Client: The site on my target, an acyltransferase MbtK/IucB-like conserved domain-containing protein from Flammeovirga sp. SJP92, mixes greasy side chains with charged loops. How can an antibody Fv cover the former without stranding the latter away from water?

The target sequence is MVEFYYAPKDRVGQHYDAKIGDYGFHILAGPKEMVISQFTTHIFVYLLTFLFQQEEVERVVVEPDVNNEKIHVLNKRAGFIYDKKIEFEEKTAFLAFNNRSSFQKALDNIQLP

The starting Fv is VH: QVQLVQSGGGVVQPGRSLKLSCLASGYTLNGYSLNWVKQRPGRGLEWIGRILFTLGFDHYNQDFKDRFTISRDKSKNTLYLQMNSLRPEDTAVYYCARVLKRRFADWGQGTLVTVSS VL: DIQMTQSPSTLSASVGDRVTITCKASENVENYLSWYQQKPGKAPKLLIYGASSLQTGVPSRFSGSGSGTDFTLTISSLQPDDFATYYCGQAYSIVFTFGQGTKVEVK

Predicted starting complex, target first:
């Protein structure tokens, strides 16, 4: 399941200079077979393609748990650039951003069918 | 070409409610915000708020947040402004407008609302 | 909220004059500043966006300059069609705001 949010109205917006065009997503717990694969890479490409088709989406933000090593590989493969660590009450997360330029560069490196 | 056609204005008594409509046409509204802007007679422009048409996220000028609600119906390509507890200072022309890349690119024709006893 | 202050509030001018209108933001808005023209009974019309970019169909006698907090709209040679009210507006923050307007009228 994927949950979209608007970063300026989300708690993440309190940890950086949130801009009018900043949107985020969470990938909630999925099937046990959700791993680093061509399938999961295609899911990230699909989500980012959908978001960047929205003209008011200028930047996508994510805040993955620092301990989620697999998600960092997928995020970086999809073009997210990691900025800093931030503290929430329940986790330490990385703050990472993507835009159309970094996403396009990532697409150039991803072999799609 | 985007067209914004407004309706729903009129004369109402203080304390009453009114719902304004803004019909969008020309192409899909995916990824655009639709906005309401107030202009009192002889006064400047005042932004009320916006809604991201596809995702449904909204933002308000705090001066209006308590009494005004922005909504949309995607199946009708229509934006709404629900105005409650109307006051004489709400007498104004109300514009709907499309914001594209941080500028008000398209405007409706305006709807006059008059609040008088 | 970012307050936008225009100067002057009213400007009397003749056809052919160079007209300059200023807009000052209370906070840095980078280049997310636009200029609008409004004639009586009509909706506003976008003239300049991104502080200095001319909207399609707008005559080249209109120009915009500035960044950050101080912005200027210039009409190089005023024409009869240019008597109107002009507004600046910022869309940098979550809350959009407009200047109070500048009426350009016949001297």
């Amino acid at each position: 399941m994927v949950e979209f949010y608007y970063a300026p109205k989300d708690r993440v917006g309190q940890h950086y200079d949130a801009k009018i065009g900043d949107y985020g997503f969470h990938i909630l717990a999925g099937p046990k077979e959700m791993v680093i694969s061509q399938f999961t890479t295609h899911i990230f490409v699909y989500l980012l393609t959908f978001l960047f088709q929205q003209e008011e989406v200028e930047r996508v933000v994510v805040e993955p748990d620092v301990n989620n090593e697999k998600i960092h590989v997928l995020n970086k493969r999809a073009g997210f650039i990691y900025d800093k660590k931030i503290e929430f009450e329940e986790k330490t997360a990385f703050l990472a951003f993507n835009n159309r330029s970094s996403f396009q560069k990532a697409l150039d490196n991803i072999q799609l069918p | 070409q985007v067209q914004l056609v407004q309706s729903g204005g009129g004369v109402v008594q203080p304390g009453r409610s009114l719902k304004l409509s803004c019909l969008a046409s020309g192409y899909t509204l995916n990824g655009y915000s639709l906005n309401w802007v107030k202009q009192r007679p002889g006064r400047g422009l005042e932004w009320i708020g916006r809604i991201l048409f596809t995702l449904g996220f909204d933002h308000y000028n705090q001066d209006f947040k308590d009494r005004f609600t922005i909504s949309r119906d995607k199946s009708k390509n229509t934006l709404y402004l629900q105005m409650n507890s109307l006051r004489p200072e709400d007498t104004a022309v109300y514009y709907c407008a499309r914001v594209l890349k941080r500028r008000f690119a398209d405007w409706g024709q305006g709807t006059l609302v008059t609040v008088s006893s | 909220d970012i307050q936008m202050t225009q100067s002057p509030s009213t400007l009397s001018a003749s056809v052919g004059d160079r007209v300059t209108i200023t807009c000052k933001a209370s906070e840095n808005v980078e280049n997310y500043l636009s200029w609008y023209q409004q004639k009586p009974g009509k909706a506003p019309k976008l003239l300049i966006y991104g502080a200095s970019s001319l909207q399609t169909g707008v005559p080249s006698r209109f120009s915009g300059s500035g960044s950050g907090t101080d912005f200027t709209l210039t009409i190089s040679s005023l024409q009869p069609d240019d008597f109107a009210t002009y507004y600046c507006g910022q869309a940098y923050s979550i809350v959009f705001t407009f200047g109070q307007g500048t009426k350009v009228e016949v001297k």

Consultant: The structures and binding verdicts here are all predictions, with no measurements behind them. Numbering runs sequentially along each chain, and each variant is compared with the template, the best design so far.

Client: Is binding preserved, improved or reduced following heavy-chain S33R?

Consultant: Greatly reduced, the prediction says. Ser33 in CDR-H1 hydrogen-bonds to target Glu56, whereas arginine leaves the complex without a reliable pose. The charge looks complementary, so bulk is the likelier problem.

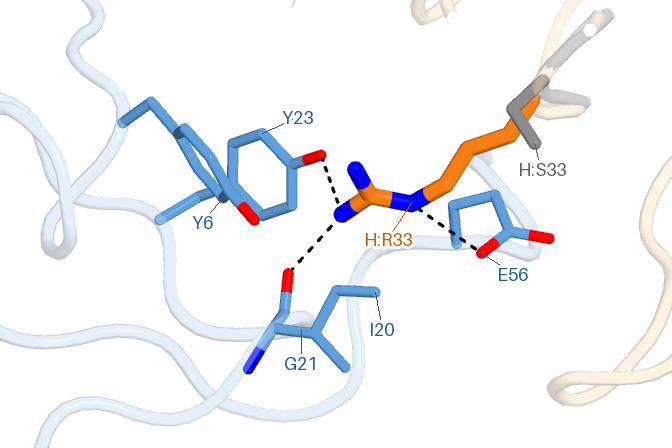
Heavy-chain S33R, old side chain gray and new orange, with target Tyr6, Ile20, Gly21, Tyr23 and Glu56 in blue. Dashes in these pictures mark polar contacts in a single prediction; a bond that most other predictions lack is treated as absent in the text.

Client: What verdict would you give heavy-chain F57P with K101R?

Consultant: Unfavourable; predicted binding falls. Phe57 in CDR-H2 lies against target Phe4, Tyr5, Tyr6 and Tyr23, while Lys101 in CDR-H3 only grazes target Glu55. The variant's placement is uncertain. I suspect the lost aromatic ring, though this pair cannot establish that.

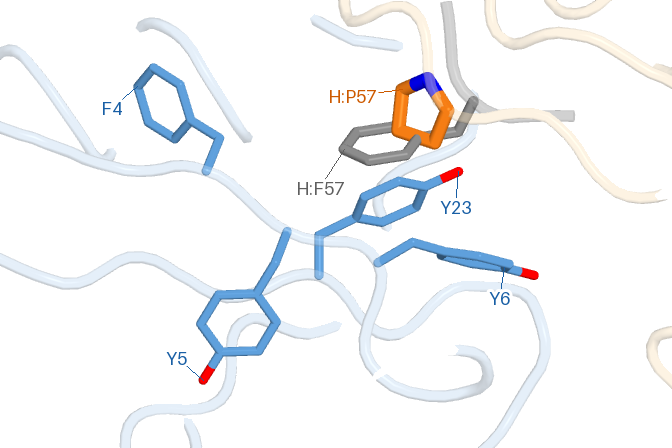
Heavy-chain F57P with target Phe4, Tyr5, Tyr6 and Tyr23.

Client: Should I expect heavy-chain S33Y with light-chain Y92D to boost binding?

Consultant: No, expect a steep decline. Ser33's bond to target Glu56 and CDR-L3 Tyr92's faint contact with target Lys19 and Ile20 give way to an unresolved pose. Crowding at position 33 would fit again, but the aspartate may contribute.

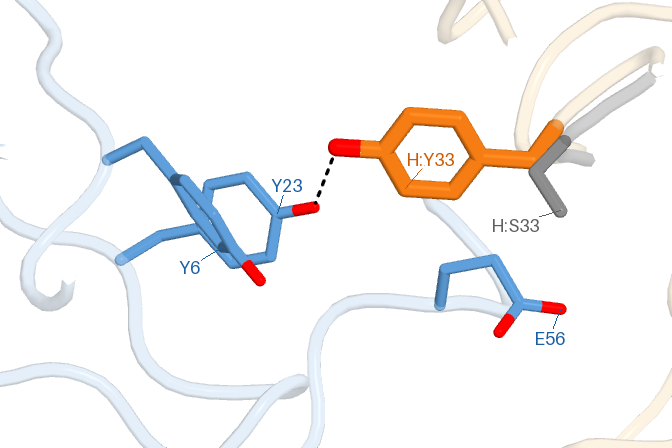
Heavy-chain S33Y with target Tyr6, Tyr23 and Glu56.

Client: Do light-chain A91M and I94L leave affinity intact?

Consultant: Predicted affinity actually increases, making this the template. In CDR-L3, Leu94 keeps isoleucine's contact with target Pro8 and adds Ile20, which Met91, like alanine, only brushes. Heavy-chain His59 loses contact with target Tyr6. Better hydrophobic coverage may explain the pair's gain.

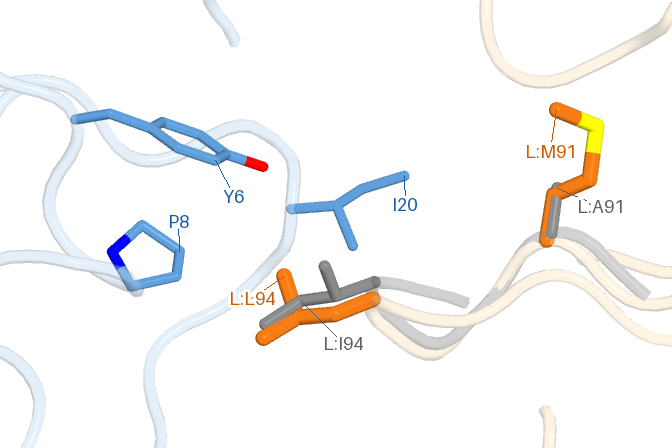
Light-chain I94L and A91M with target Tyr6, Pro8 and Ile20.

Client: If heavy-chain K101R went in alone, would the complex be more or less stable?

Consultant: More stable, as modelled, so it joins the template. Lysine skims target Glu55 and Glu56, and arginine skims just Glu55, so contacts do not explain the gain. The result does point to proline as the liability in the earlier pair.

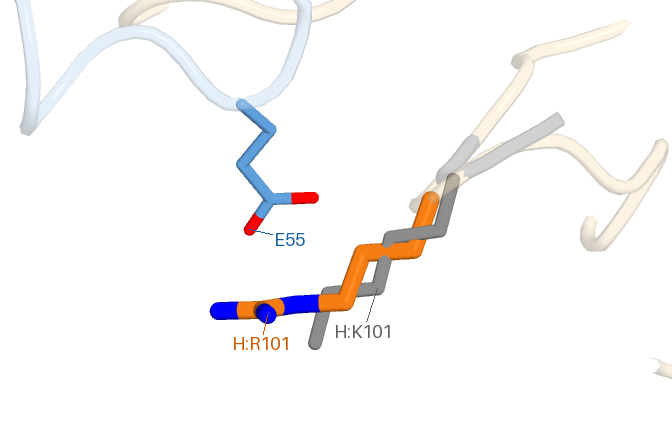
Heavy-chain K101R with target Glu55.

Client: Is heavy-chain Y32D with V99H better, worse or the same as the template?

Consultant: Worse, by prediction. His99 in CDR-H3 hydrogen-bonds to target Glu56, which valine hardly reached, but Asp32 in CDR-H1 loses tyrosine's light touch there. Placing a carboxylate near an acidic loop may cost more than the new bond repays.

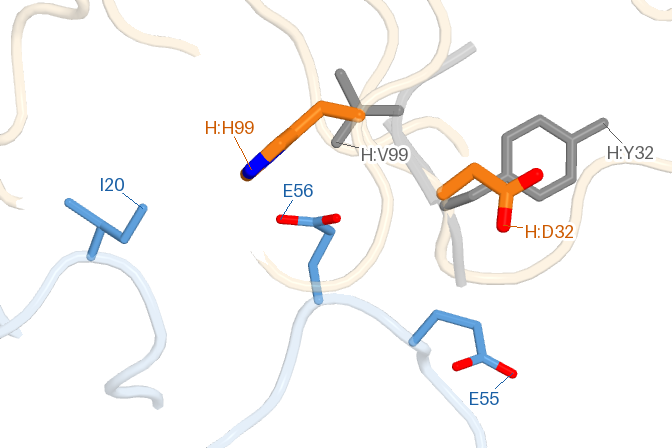
Heavy-chain V99H and Y32D with target Ile20, Glu55 and Glu56.

Client: Does heavy-chain R102Y preserve, improve or reduce binding?

Consultant: It sharply reduces predicted binding. Arg102 in CDR-H3 rests on target Ile20 and forms a salt bridge with Glu58. Tyrosine offers a packing surface but no positive charge, and no dependable pose emerges.

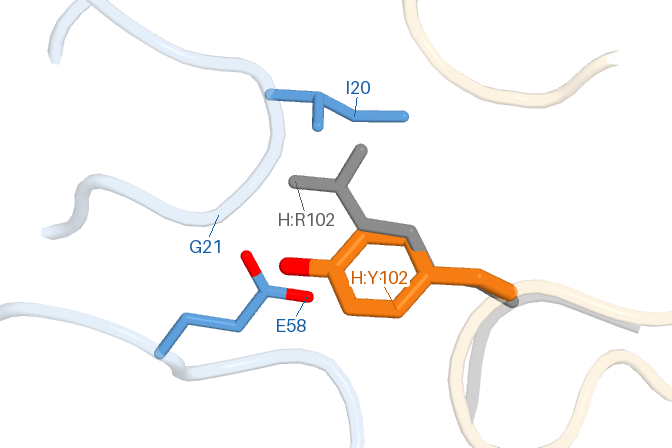
Heavy-chain R102Y laid onto the earlier design's pose, with target Ile20, Gly21 and Glu58.

Client: What is your verdict on light-chain Y92N with L94I?

Consultant: Unfavourable; computed binding goes down. Asn92, like tyrosine, grazes target Lys19 and Ile20. Ile94 keeps target Pro8 and Ile20 but loses Tyr6, which leucine reaches in this template. Heavy-chain Arg50 gains a salt bridge to target Glu56, apparently too little compensation. Leucine's shape may fit better, though neither mutation is isolated.

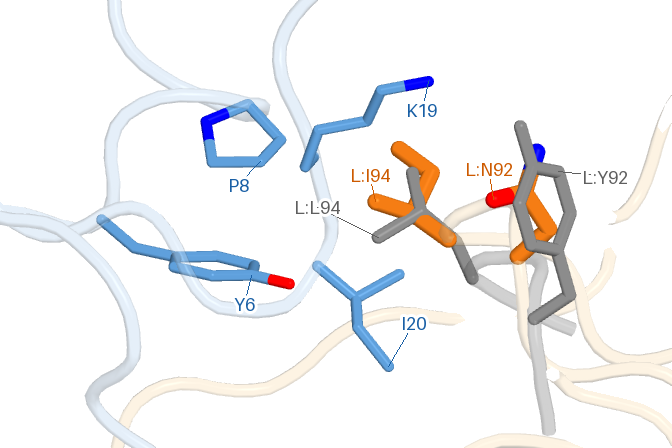
Light-chain L94I and Y92N with target Tyr6, Pro8, Lys19 and Ile20.

Client: Would heavy-chain Y32E with R50E boost binding?

Consultant: No, expect a large drop. Tyr32 brushes target Glu56, and Arg50 in CDR-H2 hydrogen-bonds to target Tyr6. With both as glutamate, the model finds no trustworthy arrangement, plausibly because the acidic target loop repels them.

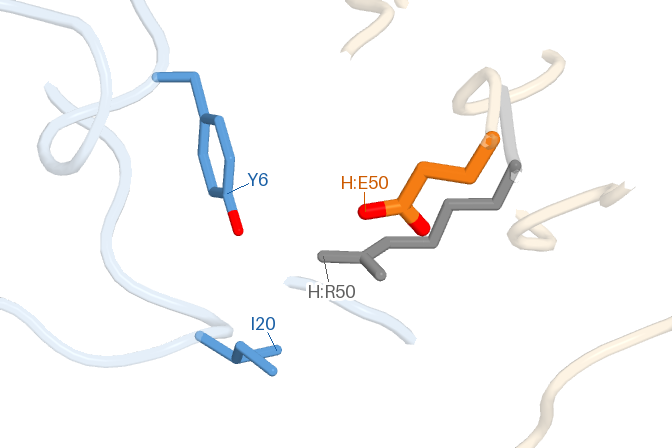
Heavy-chain R50E with target Tyr6 and Ile20.

Client: Does affinity stay intact with heavy-chain R50W and T54I?

Consultant: No, predicted affinity plunges, and the pose is uncertain. These CDR-H2 mutations remove the groups that hydrogen-bond from Arg50 to target Tyr6 and from Thr54 to target Gln54. Either loss, or tryptophan's bulk, could be responsible.

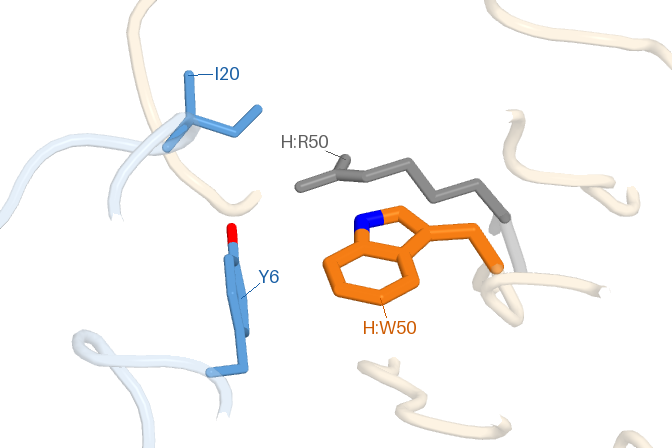
Heavy-chain R50W with target Tyr6 and Ile20.

Client: Would heavy-chain T28S with L100R make the complex more or less stable?

Consultant: More stable in the prediction, and both enter the template. Position 28 in CDR-H1 makes no lasting target contact either way. Arg100 in CDR-H3 keeps leucine's packing against target Glu55 and adds a salt bridge, while heavy-chain Arg101 settles against that glutamate too. Charge pairing is the likely reason, although L100R is not tried alone.

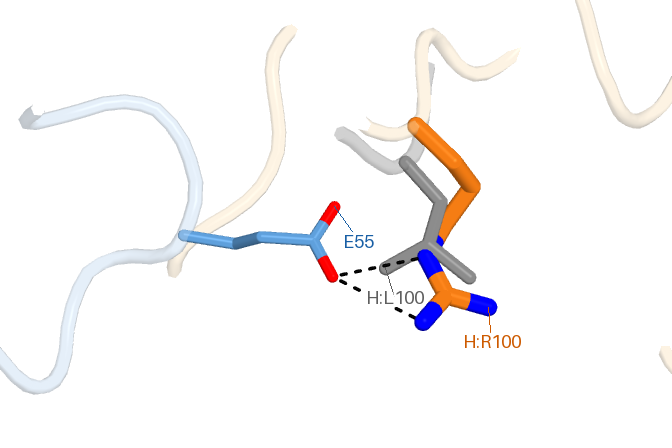
Heavy-chain L100R with target Glu55.

Client: Is heavy-chain T54D better, worse or the same?

Consultant: Worse, as computed. Thr54 touches target Phe50 and hydrogen-bonds to Gln54; aspartate only leans on Gln54. Heavy-chain Ser33 regains a bond to target Glu56, but heavy-chain Gly31 and Leu52 lose their hold on it, and Arg101 slips off target Glu55. The added negative charge may unsettle the whole loop contact.

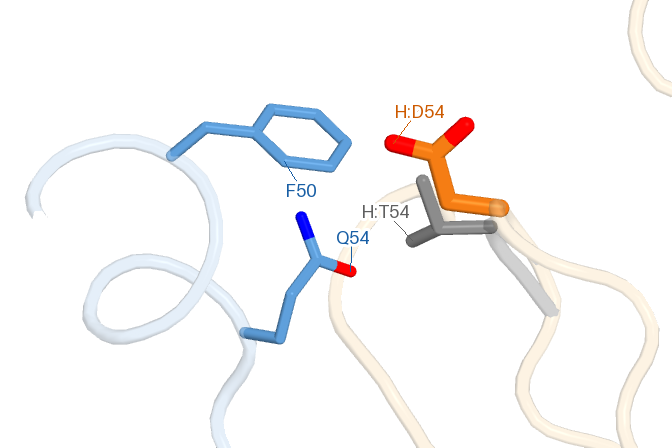
Heavy-chain T54D with target Phe50 and Gln54.

Client: Is binding preserved, improved or reduced by light-chain F96P?

Consultant: Improved, in the model, so it is carried forward. Phe96 in CDR-L3 contacts target Ile20, whereas proline makes no steady contact. Instead, heavy-chain Arg50 and light-chain Met91 close onto Ile20. Arg50 gives up its bond to target Tyr6, which heavy-chain His59 now touches. Removing the ring may let its neighbours fit better.

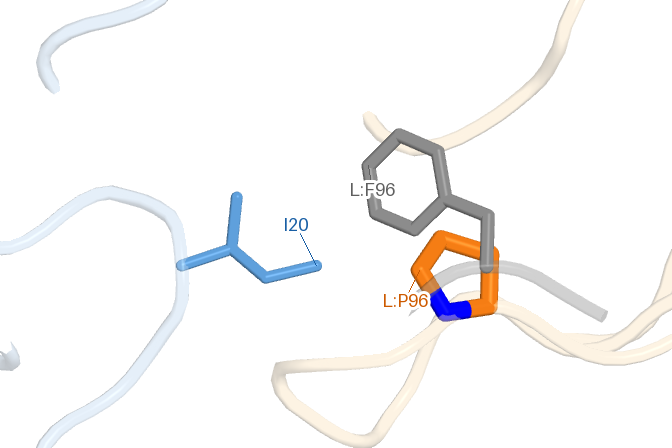
Light-chain F96P with target Ile20.

Client: How would you judge heavy-chain Y32F?

Consultant: Neutral; predicted binding is about flat, and the template keeps tyrosine. Both rings lie against target Glu55, suggesting that the hydroxyl adds little.

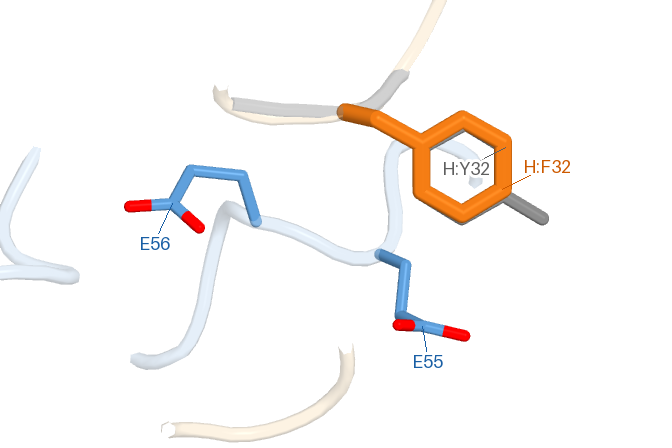
Heavy-chain Y32F with target Glu55 and Glu56.

Client: Should I expect a boost from heavy-chain Y32W?

Consultant: No, expect a major decline. Tryptophan trades tyrosine's packing on target Glu55 for glancing contact with Glu55 and Glu56. Heavy-chain Arg98 gains a salt bridge to Glu55, but light-chain Met91 loses its packing on target Ile20. The larger ring probably shifts the fit.

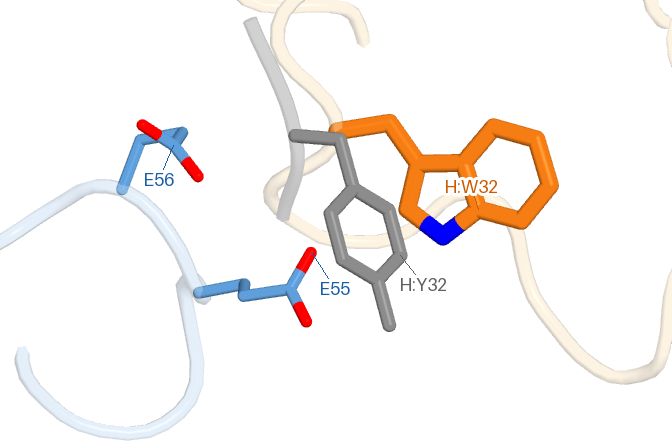
Heavy-chain Y32W with target Glu55 and Glu56.

Client: Does heavy-chain R101K leave affinity intact?

Consultant: Yes, predicted affinity is about unchanged, and arginine stays. Both residues pack against target Glu55 and hydrogen-bond to it through their backbone. Arginine's earlier advantage seems to depend on the surrounding design.

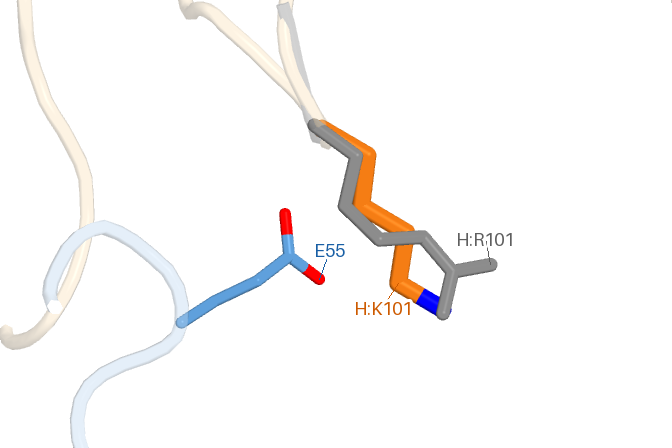
Heavy-chain R101K with target Glu55.

Client: With heavy-chain R102K, would the complex be more or less stable?

Consultant: Far less stable, by prediction. Arg102 lies against target Ile20 and Glu58, forming a salt bridge with the latter; lysine yields no convincing pose. Since tyrosine also fares badly, the site probably needs both the charge and the broad, flat guanidinium group.

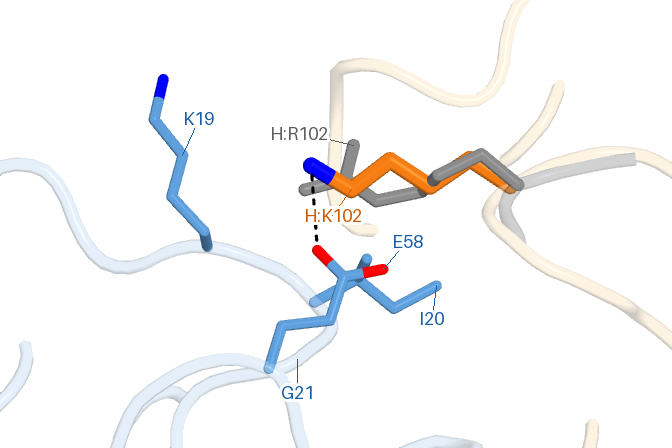
Heavy-chain R102K with target Lys19, Ile20, Gly21 and Glu58.

Client: Which design comes out best overall?

Consultant: The one carrying heavy-chain T28S, L100R and K101R with light-chain A91M, I94L and F96P. Its modelled interface is confident, and its predicted binding is far better than at the start.

Its sequence is VH: QVQLVQSGGGVVQPGRSLKLSCLASGYSLNGYSLNWVKQRPGRGLEWIGRILFTLGFDHYNQDFKDRFTISRDKSKNTLYLQMNSLRPEDTAVYYCARVRRRRFADWGQGTLVTVSS VL: DIQMTQSPSTLSASVGDRVTITCKASENVENYLSWYQQKPGKAPKLLIYGASSLQTGVPSRFSGSGSGTDFTLTISSLQPDDFATYYCGQMYSLVPTFGQGTKVEVK

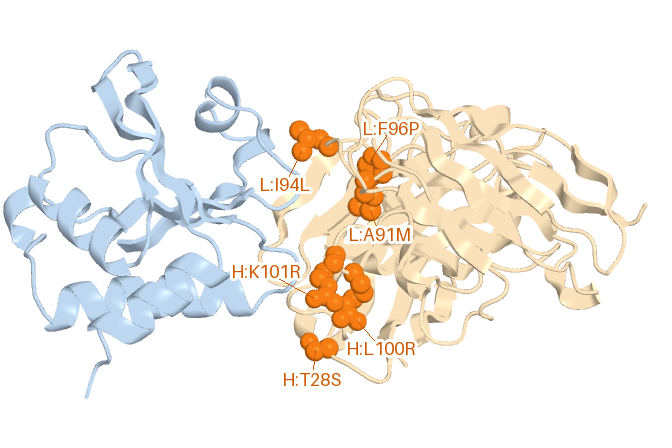
The final complex, target pale blue and binder pale orange, with side chains that differ from the start as orange spheres.

Client: So what does this target want from a binder?

Consultant: The predictions favour positive charge facing its acidic loop: heavy-chain Arg100 at target Glu55, arginine or lysine at 101, and specifically arginine at 102 for target Glu58 and Ile20. Alongside, heavy-chain Gly31 pairs backbone to backbone with that loop, position 32 suits tyrosine or phenylalanine, 33 a small serine, and 54 a threonine bonding to target Gln54.

For the greasy surface, they favour heavy-chain Phe57 on target Phe4, Tyr5, Tyr6 and Tyr23, flanked by heavy-chain Leu52 and Leu55. Light-chain Met91 and Leu94 and heavy-chain Arg50 gather around target Ile20, with light-chain Pro96 apparently leaving them room. At the edges, heavy-chain Asp58 meets target Lys9 and light-chain Tyr92 meets target Lys19.

They argue against bulk at heavy-chain 33, tryptophan at 32, aspartate at 54 and replacing Arg102. On the weaker evidence of paired mutations, also avoid proline at heavy-chain 57, acids at 32 or 50, and tryptophan at 50 with isoleucine at 54.